# Reading an antibody interface with PerR

The target is PerR, a bacterial peroxide stress regulator of the FUR family. Its site comprises the N-terminal helix, the following loop and start of the next helix, and a second, largely helical patch farther along the chain.

Target sequence: MDDILNKYREKGFRLTPQRVSILEFLKDNTDHPTAEDIFSGIKKTHPTISLATVYNTVQALSDIGELTELTINSERKHYDPDTSVHHHIVCTTCKKIADVFVDYSESLHLPEEILSGFQVTGNHVDFSGICTGCVE

Starting antibody Fv: VH: QVQLQQSGAELMNPGASVKISCKSTGYTSTDYFIEWVKQRPGHGLEWMGEINIAVNEANHNEKFKGKAIFTADASSNTAYMELSSLTSEDSAVYYCARPEGPFSYGLEYWGQGTLVTVSA VL: DVLMTQTPLSLPVSLGDQASISCRSSQTSSYDDLEYALEWYLQKPGQSPKLLIYKASERFSGVPDRVSGSGSGTDFTLKISRVEAEDLGVYYCFQKDIDLYTFGGGTKLEIK

Modelled complex:
């Protein structure tokens, strides 16, 4: 936590009590929250926080590479504080997102005609499914 | 170039309220904080608190909670500070200051100051 | 509560002298990296303050290289290698923390 706060301050961002609470909410969070989820979770302890503050803060964190924006749910952005290379699956019913920690780089094959035009620098795999809670 | 234009001097009676404005002009981001700073005659600078223009969200030095209220109008890039229950200790020059944008390497821009005088 | 103590309160000099102003914080920043939160300002009579130094040692644009800042922990120093008339005024250190921003009491740099 203190390392990310120092990085924020080193880049000149104003560390407010509200922004610190957002960073604390996100620390080690594996639930892939939306901005609305973050807002709801913080509003209990910071009743004066605005949704706009949450949006501005997650944007700033994404801009400095401390937060990944996930677009796997076409309806809303989700956020992942684990910025390591990994993949995700979304439940098409409830939109729950889970991490997939598998290296697919040797399993993914691009057609030769595409490879001749590009230098491949990475991959990103999004899975869709139905979670066990929603199949019932 | 960014400029901060503050409202004019105020002569006030004890117990009254006064509202001071601070308008940003020139190239400006909307996501920045306006810092409010008090300076009594013959005294140093004292930080009072701040307001984020974009989201109208304020933070206070606890010393000034209840004395000062910070608000903002993002559409006009104007911040406001209201001082209530004025006493002679509120007689001071009040400055607004801001950084260049949402990140800051200091308070690069300062208003000209607004003198508030509370009569005896 | 944070107390920022500047010494001396008044520093009389002759033009061309070296000047040194001390700033001590009663506590470190909440994140122990106070040099990222430590700034210096100059206020000339009848004027608004002007930023001189940020991050304890980085000169703001237009500040001459005879003005320098240094320090770490809770102890910081502003130095002027050759005082010129434009350097006269009151110098303030400024600490930024999460909940509280604090100015030092000021140091008046003036002619003997």
């Amino acid at each position: 936590m203190d390392d990310i706060l120092n990085k924020y301050r080193e880049k000149g961002f104003r560390l407010t009590p509200q922004r610190v609470s957002i960073l604390e909410f996100l620390k080690d969070n594996t639930d892939h929250p939306t901005a609305e989820d973050i807002f709801s979770g913080i509003k209990k302890t910071h009743p004066t926080i605005s949704l706009a503050t949450v949006y501005n803060t997650v944007q700033a964190l994404s801009d400095i590479g401390e937060l990944t924006e996930l677009t796997i749910n076409s309806e809303r952005k989700h956020y992942d504080p684990d910025t390591s290379v990994h993949h995700h699956i979304v439940c098409t019913t409830c939109k729950k997102i889970a991490d997939v920690f598998v290296d697919y780089s040797e399993s993914l094959h691009l057609p030769e005609e595409i490879l001749s035009g590009f230098q491949v620098t990475g991959n990103h795999v999004d899975f869709s499914g139905i979670c066990t809670g929603c199949v019932e | 170039q960014v400029q901060l234009q503050q409202s004019g001097a105020e002569l006030m009676n004890p117990g009254a309220s006064v509202k001071i404005s601070c308008k940003s002009t020139g190239y400006t981001s909307t996501d920045y904080f306006i810092e409010w700073v008090k300076q009594r005659p013959g005294h140093g600078l004292e930080w009072m608190g701040e307001i984020n223009i974009a989201v109208n969200e304020a933070n206070h030095n606890e010393k000034f909670k209840g004395k000062a209220i910070f608000t903002a109008d993002a559409s006009s890039n104007t911040a406001y500070m209201e001082l209530s229950s004025l006493t002679s200790e509120d007689s001071a020059v009040y400055y607004c200051a801001r950084p260049e944008g949402p990140f800051s390497y200091g308070l690069e821009y300062w208003g000209q100051g607004t003198l508030v005088t509370v009569s005896a | 509560d944070v107390l920022m103590t500047q010494t001396p309160l008044s520093l009389p000099v002759s033009l061309g002298d070296q000047a040194s102003i001390s700033c001590r914080s009663s506590q470190t920043s909440s994140y122990d990296d106070l040099e990222y939160a430590l700034e210096w300002y100059l206020q000339k009579p009848g004027q608004s303050p002007k930023l001189l130094i940020y991050k304890a040692s980085e000169r703001f644009s237009g500040v001459p290289d005879r003005v320098s800042g240094s320090g770490s922990g809770t102890d910081f120093t502003l130095k002027i290698s050759r005082v010129e008339a434009e350097d006269l005024g009151v110098y303030y250190c400024f600490q930024k923390d999460i909940d509280l921003y604090t100015f030092g009491g000021g140091t008046k740099l003036e002619i003997k």

Binder residues are marked HC (heavy chain) or LC (light chain), and unmarked residues belong to PerR. Numbering is sequential along each chain, not an antibody scheme. All structures and outcomes here are predicted by a model, and none was measured.

## Trial 1

LC K96, in CDR-L3, only grazes PerR's R9. What does LC K96Y do?

Result: Predicted affinity falls, so the starting design remains the running best. The variant has no reliable pose, but a rigid ring may fit here less well than flexible lysine.

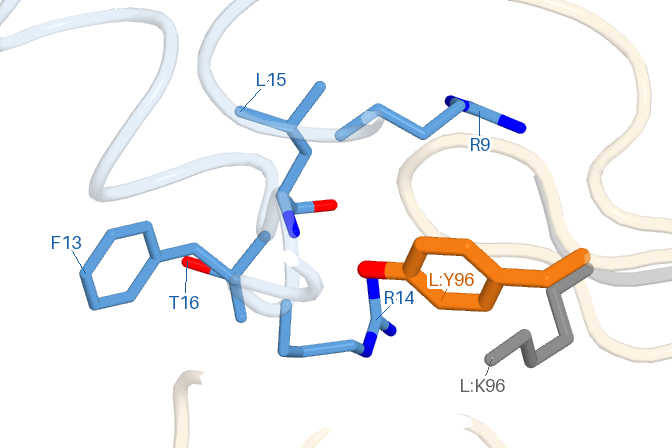
LC K96Y overlaid on the earlier pose near R9, F13 and R14, with the old side chain gray, the new one orange and target residues blue. These views use one predicted model apiece and draw its polar contacts as dashes; the text follows the consensus of the predictions, so the two can differ.

## Trial 2

LC S29, in CDR-L1, makes no consistent contact with PerR. How does LC S29L fare?

Result: The predicted effect is strongly negative, and serine stays. The complex cannot be modelled with confidence, and the contacts offer no explanation. Leucine might disturb the shape of the CDR.

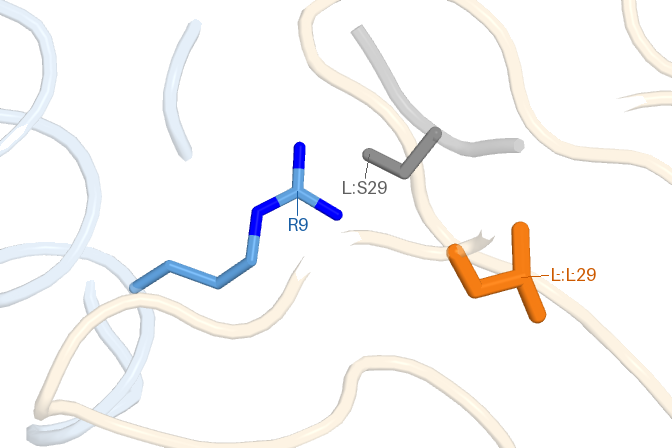
LC S29L overlaid on the earlier pose, with target R9.

## Trial 3

HC F33 lies against R14 and T16, HC E50 forms a salt bridge with R14, and LC Y101 both touches and hydrogen-bonds to that arginine. LC S29 has no steady partner. What follows from HC F33Y/HC E50Q/LC S29P/LC Y101R?

Result: Predicted affinity drops, and the set is discarded. No dependable pose emerges. Removing a negative charge and adding a positive one beside R14 is plausibly unfavorable, though no mutation can be blamed individually.

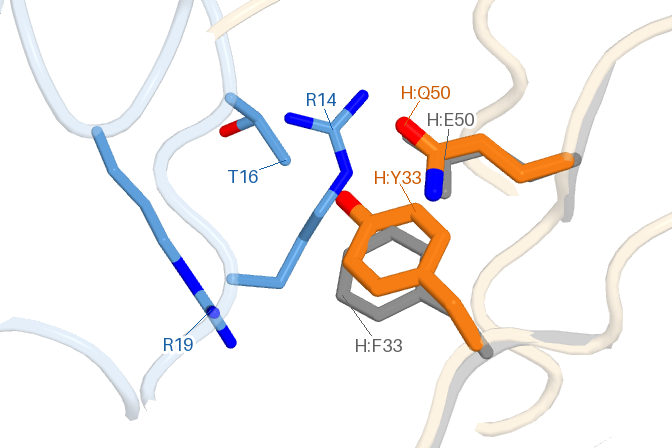
HC F33Y/HC E50Q superimposed on the earlier pose beside R14, T16 and R19.

## Trial 4

LC Y36, in CDR-L1, rests against R9 and E10 on PerR's first helix. What happens with LC Y36R?

Result: Predicted affinity rises, making this the running best. Arginine keeps that packing and adds a salt bridge to E10, which probably outweighs its closeness to the positive R9. LC K55 also pairs with E10, HC Y105 leans on it, and LC D33 gains a backbone hydrogen bond with R9. HC F103 leaves G12, and HC Y105 loses its bond to the K11 backbone.

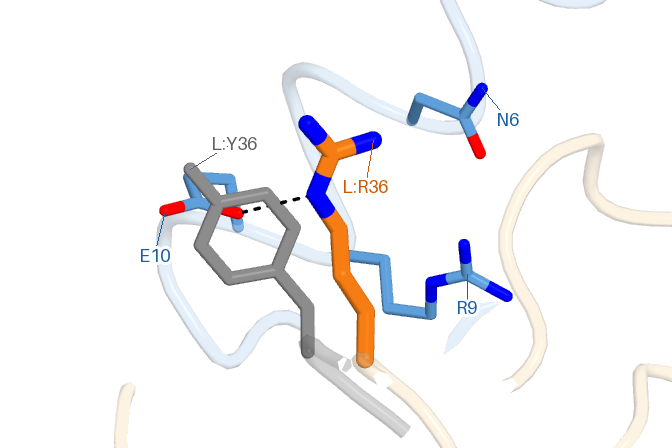
LC Y36R with target N6, R9 and E10.

## Trial 5

HC E57 touches Q18 and hydrogen-bonds to T53, LC D32 sits near the like-charged D2 and D3, and LC A37 contacts R9. LC I98 lies against L15, T16, P17 and V20, with a backbone hydrogen bond to R14. What does HC E57Q/LC D32W/LC A37E/LC I98F do?

Result: Predicted affinity falls sharply, and none of these mutations is kept. The pose is uncertain. Added bulk on the light chain or the lost charge at HC 57 could be responsible, but this trial cannot separate them.

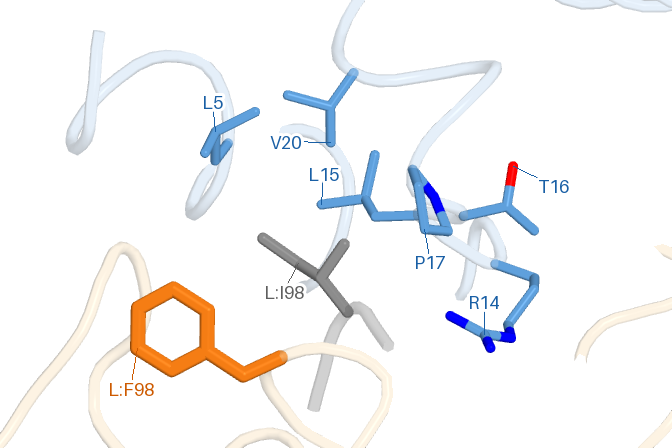
LC I98F overlaid on the earlier pose among L15, T16, P17 and V20.

## Trial 6

LC A37, in CDR-L1, sits against R9. How does LC A37V change the prediction?

Result: The predicted effect is large and negative, so alanine remains. There is no trustworthy structure to inspect. Limited room beside R9 would fit both this outcome and that of the set containing glutamate here.

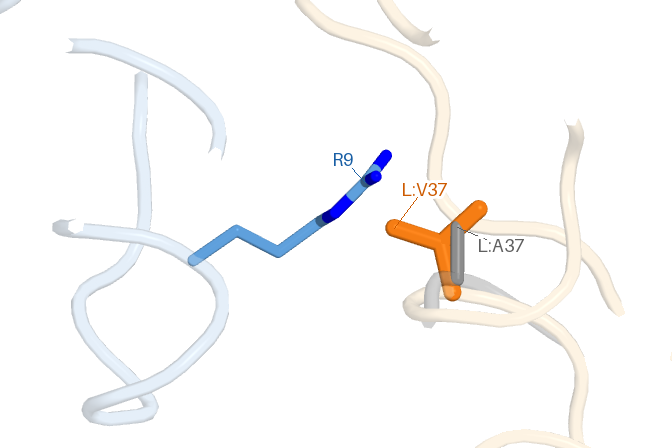
LC A37V placed on the earlier pose next to R9.

## Trial 7

HC E57, in CDR-H2, packs against Q18 and T53 and hydrogen-bonds to the latter. What comes of HC E57N?

Result: Predicted affinity drops steeply, and the running best stands. The variant cannot be placed reliably. Asparagine is shorter than glutamate and uncharged, so it may be unable to maintain the bond to T53.

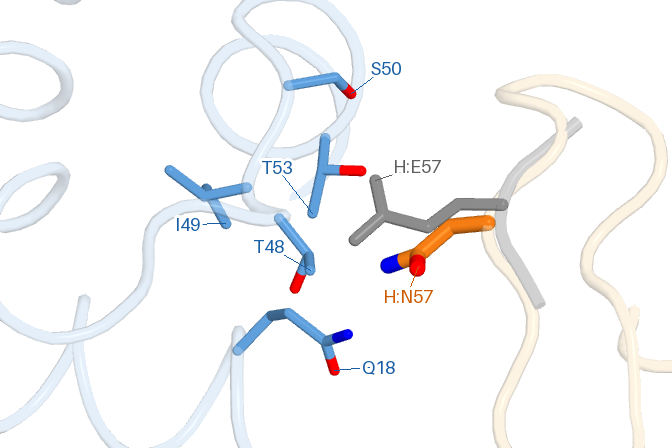
HC E57N overlaid on the earlier pose near Q18, S50 and T53.

## Trial 8

HC N52, also in CDR-H2, makes only glancing contact with R19 and N56. What is the effect of HC N52Q?

Result: The predicted effect is positive, and the mutation joins the running best. Glutamine hydrogen-bonds to N56, probably because its extra methylene brings the amide within reach. The gain comes even though HC D31 loses its salt bridge with R19 and LC I98 its contact with T16.

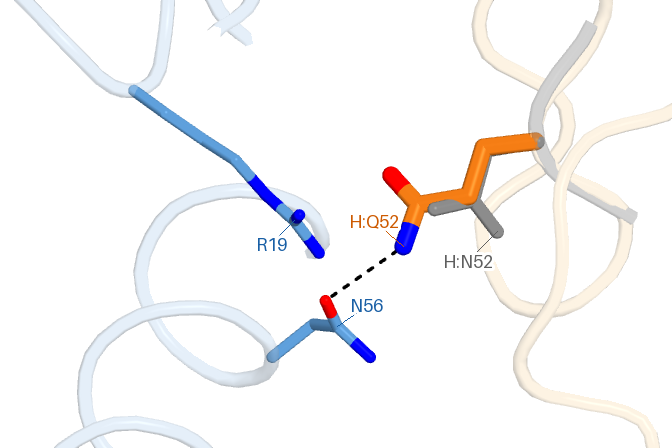
HC N52Q with target R19 and N56.

## Trial 9

HC Y105, in CDR-H3, lies along E10, K11 and G12 and hydrogen-bonds to the E10 backbone. How does HC Y105H compare?

Result: Predicted affinity is about the same, and the mutation is not adopted. Histidine bonds to the backbones of E10 and G12 but gives up packing with K11, while HC D31 loses a hydrogen bond to N56. These changes may roughly cancel.

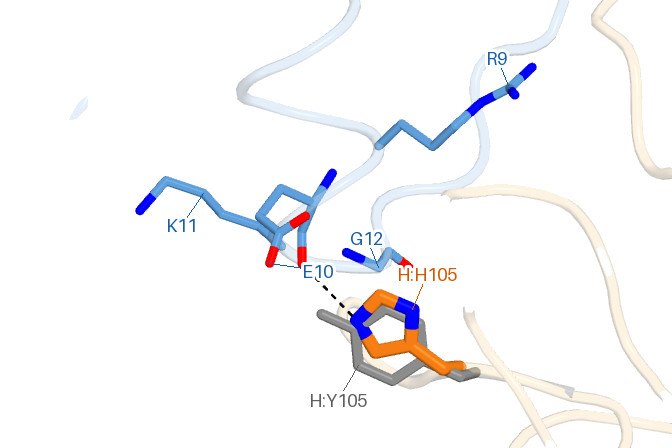
HC Y105H beside E10, K11 and G12.

## Trial 10

HC Y105 still lies along E10 to G12. LC R36 touches N6 and R9, and both it and LC K55 form salt bridges with E10. LC Y101 hydrogen-bonds to R14. What happens with HC Y105H/LC R36L/LC K55H/LC Y101Q?

Result: Predicted affinity rises, and the whole set is carried forward. HC H105 touches K11, LC L36 stays against N6 and R9, and LC Q101 rests on R14. LC H55 contacts E10 and hydrogen-bonds to the R9 backbone. Elsewhere, LC D97 gains a backbone hydrogen bond with R14, and LC I98 leaves L15.

The salt bridges to E10 thus appear dispensable, perhaps offset by the new backbone bonds. No single mutation can take the credit.

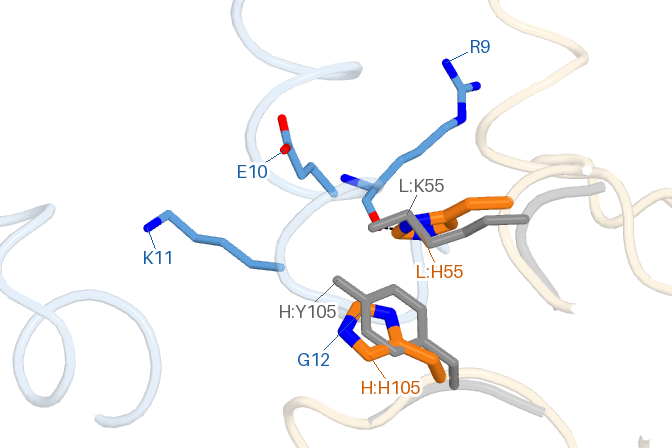
HC Y105H/LC K55H with R9, E10, K11 and G12.

## Trial 11

HC P102, in CDR-H3, just brushes the loop residues G12, F13 and R14. What does HC P102A do?

Result: The predicted effect is neutral, and proline stays. Alanine skims the same residues, and LC I98 regains contact with T16. The proline ring seems to contribute little here.

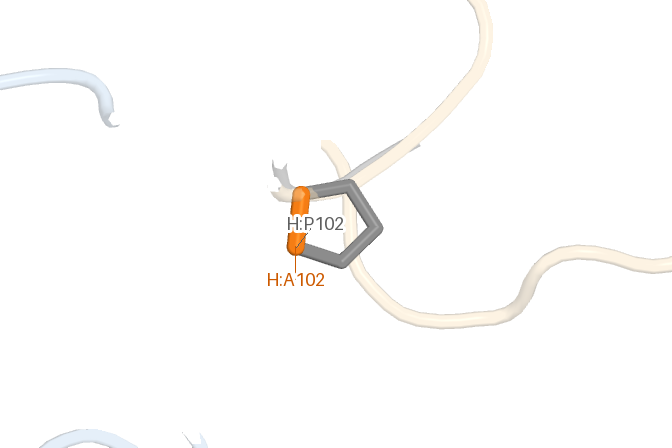
HC P102A, with no target residue close enough to draw.

## Trial 12

In the current running best, HC E57 still touches Q18 and hydrogen-bonds to T53. How does HC E57N fare in this background?

Result: Predicted affinity again falls sharply, so glutamate is retained. As before, no convincing pose is found. The repetition suggests a local need for glutamate's reach or charge that the intervening mutations do not relieve.

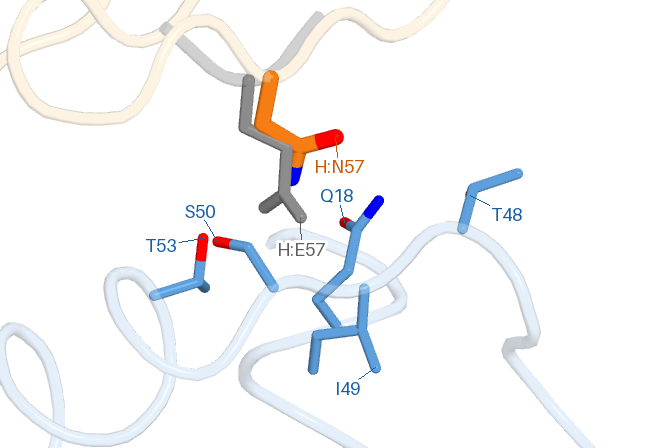
HC E57N superimposed on the earlier pose with Q18, T48, I49, S50 and T53.

## Trial 13

LC L36 lies against N6 and R9. What follows from LC L36W?

Result: The predicted effect is negative, and leucine stays. Tryptophan extends the packing to E10, LC Y31 touches and hydrogen-bonds to R9, and LC I98 reaches T16, but LC Q101 loses R14. The large ring may shift the light chain at the expense of that arginine. Extra contacts alone do not ensure higher predicted affinity.

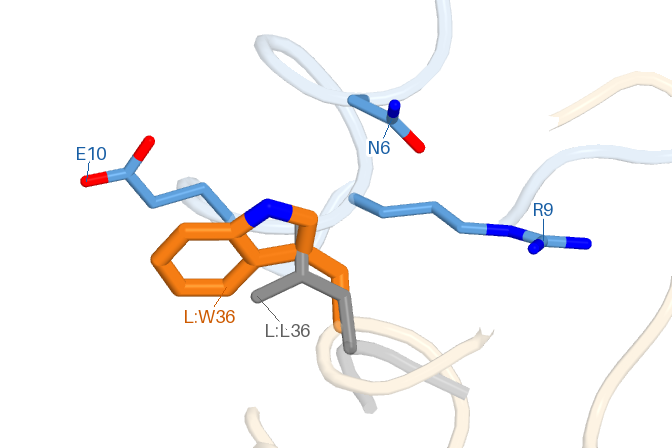
LC L36W with target N6, R9 and E10.

## Trial 14

LC Y31, in CDR-L1, now rests on D2 near PerR's N-terminus. What is the effect of LC Y31R?

Result: Predicted affinity hardly moves, leaving the running best as it is. Arginine touches D2 without forming a salt bridge, and HC D31 loses its bond to N56. Opposite charges may gain little at this probably exposed edge.

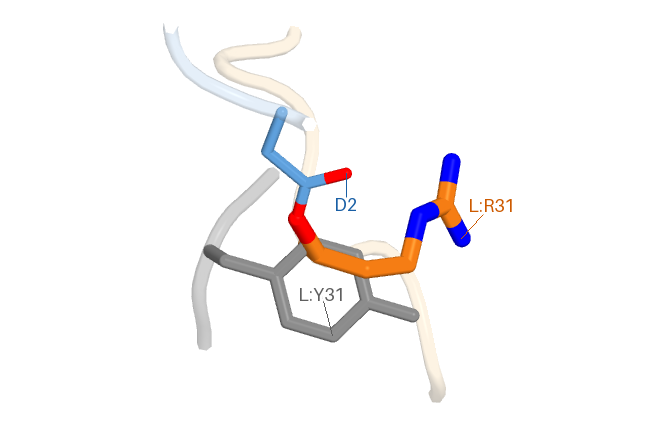
LC Y31R beside target D2.

## Trial 15

HC F33, in CDR-H1, packs against R14, T16 and R19. How does HC F33V fare?

Result: A large fall in predicted affinity keeps phenylalanine in place. The new contacts cannot be assigned reliably. Valine probably cannot replace the broad, flat surface that an aromatic ring offers to arginine side chains.

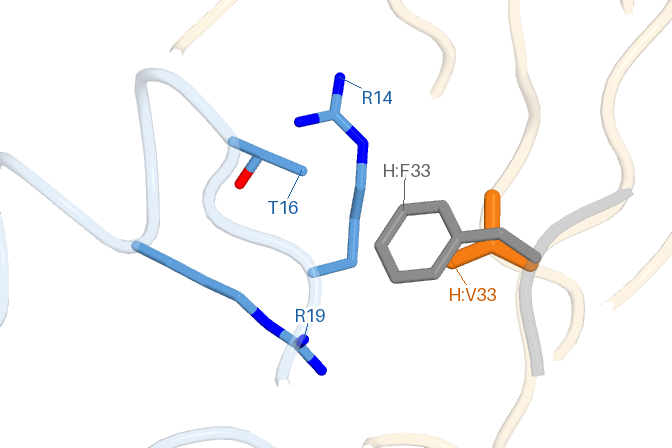
HC F33V overlaid on the earlier pose with R14, T16 and R19.

## Trial 16

HC V55 contacts A52 and N56, HC P102 skims G12 to R14, HC S104 bonds backbone to backbone with G12, and LC L36 touches N6 and R9. What does HC V55M/HC P102Y/HC S104T/LC L36F do?

Result: The predicted effect is strongly negative, and the set is dropped. Its pose is unresolved. Every mutation adds bulk, so crowding is plausible, but its location cannot be identified.

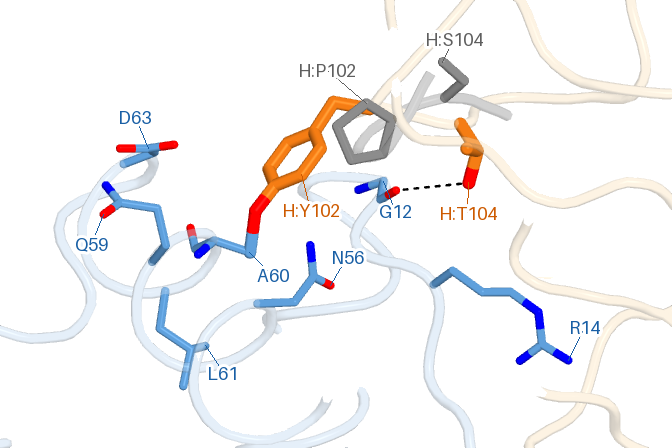
HC P102Y/HC S104T with target residues including G12, R14, N56 and A60.

## Trial 17

HC F33 meets R14, T16 and R19, while HC E57 engages Q18 and T53. HC F103 sits among K11, F13, A60 and I64, and LC D97 has a backbone hydrogen bond with R14. What comes of HC F33M/HC E57H/HC F103W/LC D97E?

Result: Predicted affinity falls steeply, and the running best is unchanged. No clear binding arrangement emerges. HC 33 and HC 57 are each sensitive to single mutations, making them likely contributors, though the other mutations may also matter.

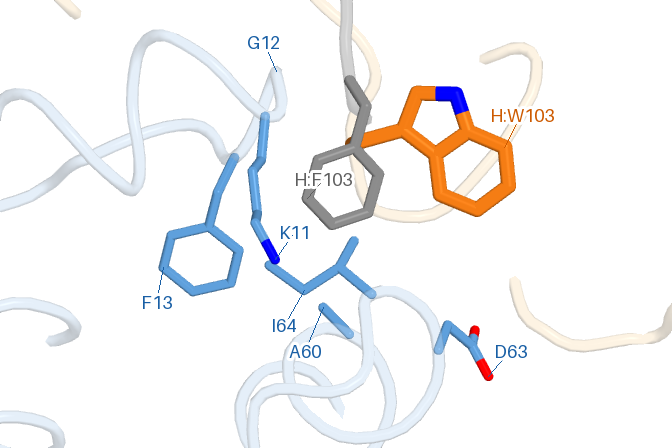
HC F103W among K11, F13, A60 and I64.

## The overall best design

The design from trial 10 is the overall best, with predicted affinity far above that of the start. It carries HC N52Q/HC Y105H/LC Y36L/LC K55H/LC Y101Q.

Final sequence: VH: QVQLQQSGAELMNPGASVKISCKSTGYTSTDYFIEWVKQRPGHGLEWMGEIQIAVNEANHNEKFKGKAIFTADASSNTAYMELSSLTSEDSAVYYCARPEGPFSHGLEYWGQGTLVTVSA VL: DVLMTQTPLSLPVSLGDQASISCRSSQTSSYDDLELALEWYLQKPGQSPKLLIYHASERFSGVPDRVSGSGSGTDFTLKISRVEAEDLGVYYCFQKDIDLQTFGGGTKLEIK

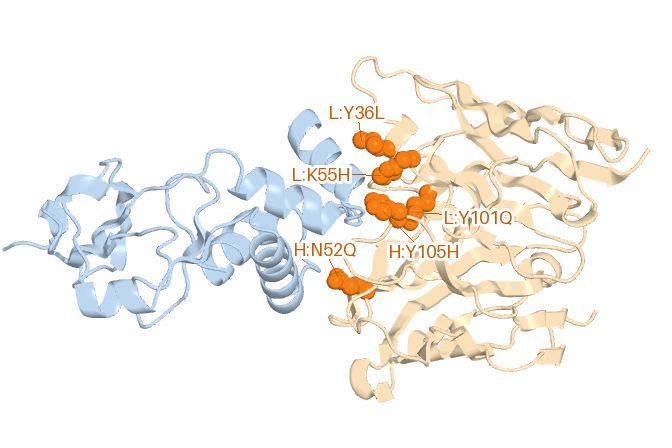
The whole final complex, with PerR pale blue, the binder pale orange and side chains that differ from the start as orange spheres.

## What PerR wants from a binder

The predictions favor a binder that surrounds R14 with an aromatic ring at HC 33, a carboxylate at HC 50, packing from LC Q101 and a backbone hydrogen bond involving LC D97. On either side, hydrophobic HC F103 meets F13, A60 and I64, and LC I98 covers P17 and V20, although neither is tested alone.

At the second patch, the predictions favor polar side chains with enough reach: glutamate at HC 57 for T53 and glutamine at HC 52 for N56. Along the first helix, they favor arginine over tyrosine at LC 36 and, once LC H55 and its accompanying mutations are present, leucine over tryptophan. HC 102, HC 105 and LC 31 each tolerate the single mutation tried.

The predictions argue against shortening and neutralizing HC E57, trading the HC F33 ring for a small side chain, enlarging LC S29 or LC A37, and putting tyrosine at LC 96. More tentatively, they disfavor positive charge beside R14 and added bulk at several interface positions at once.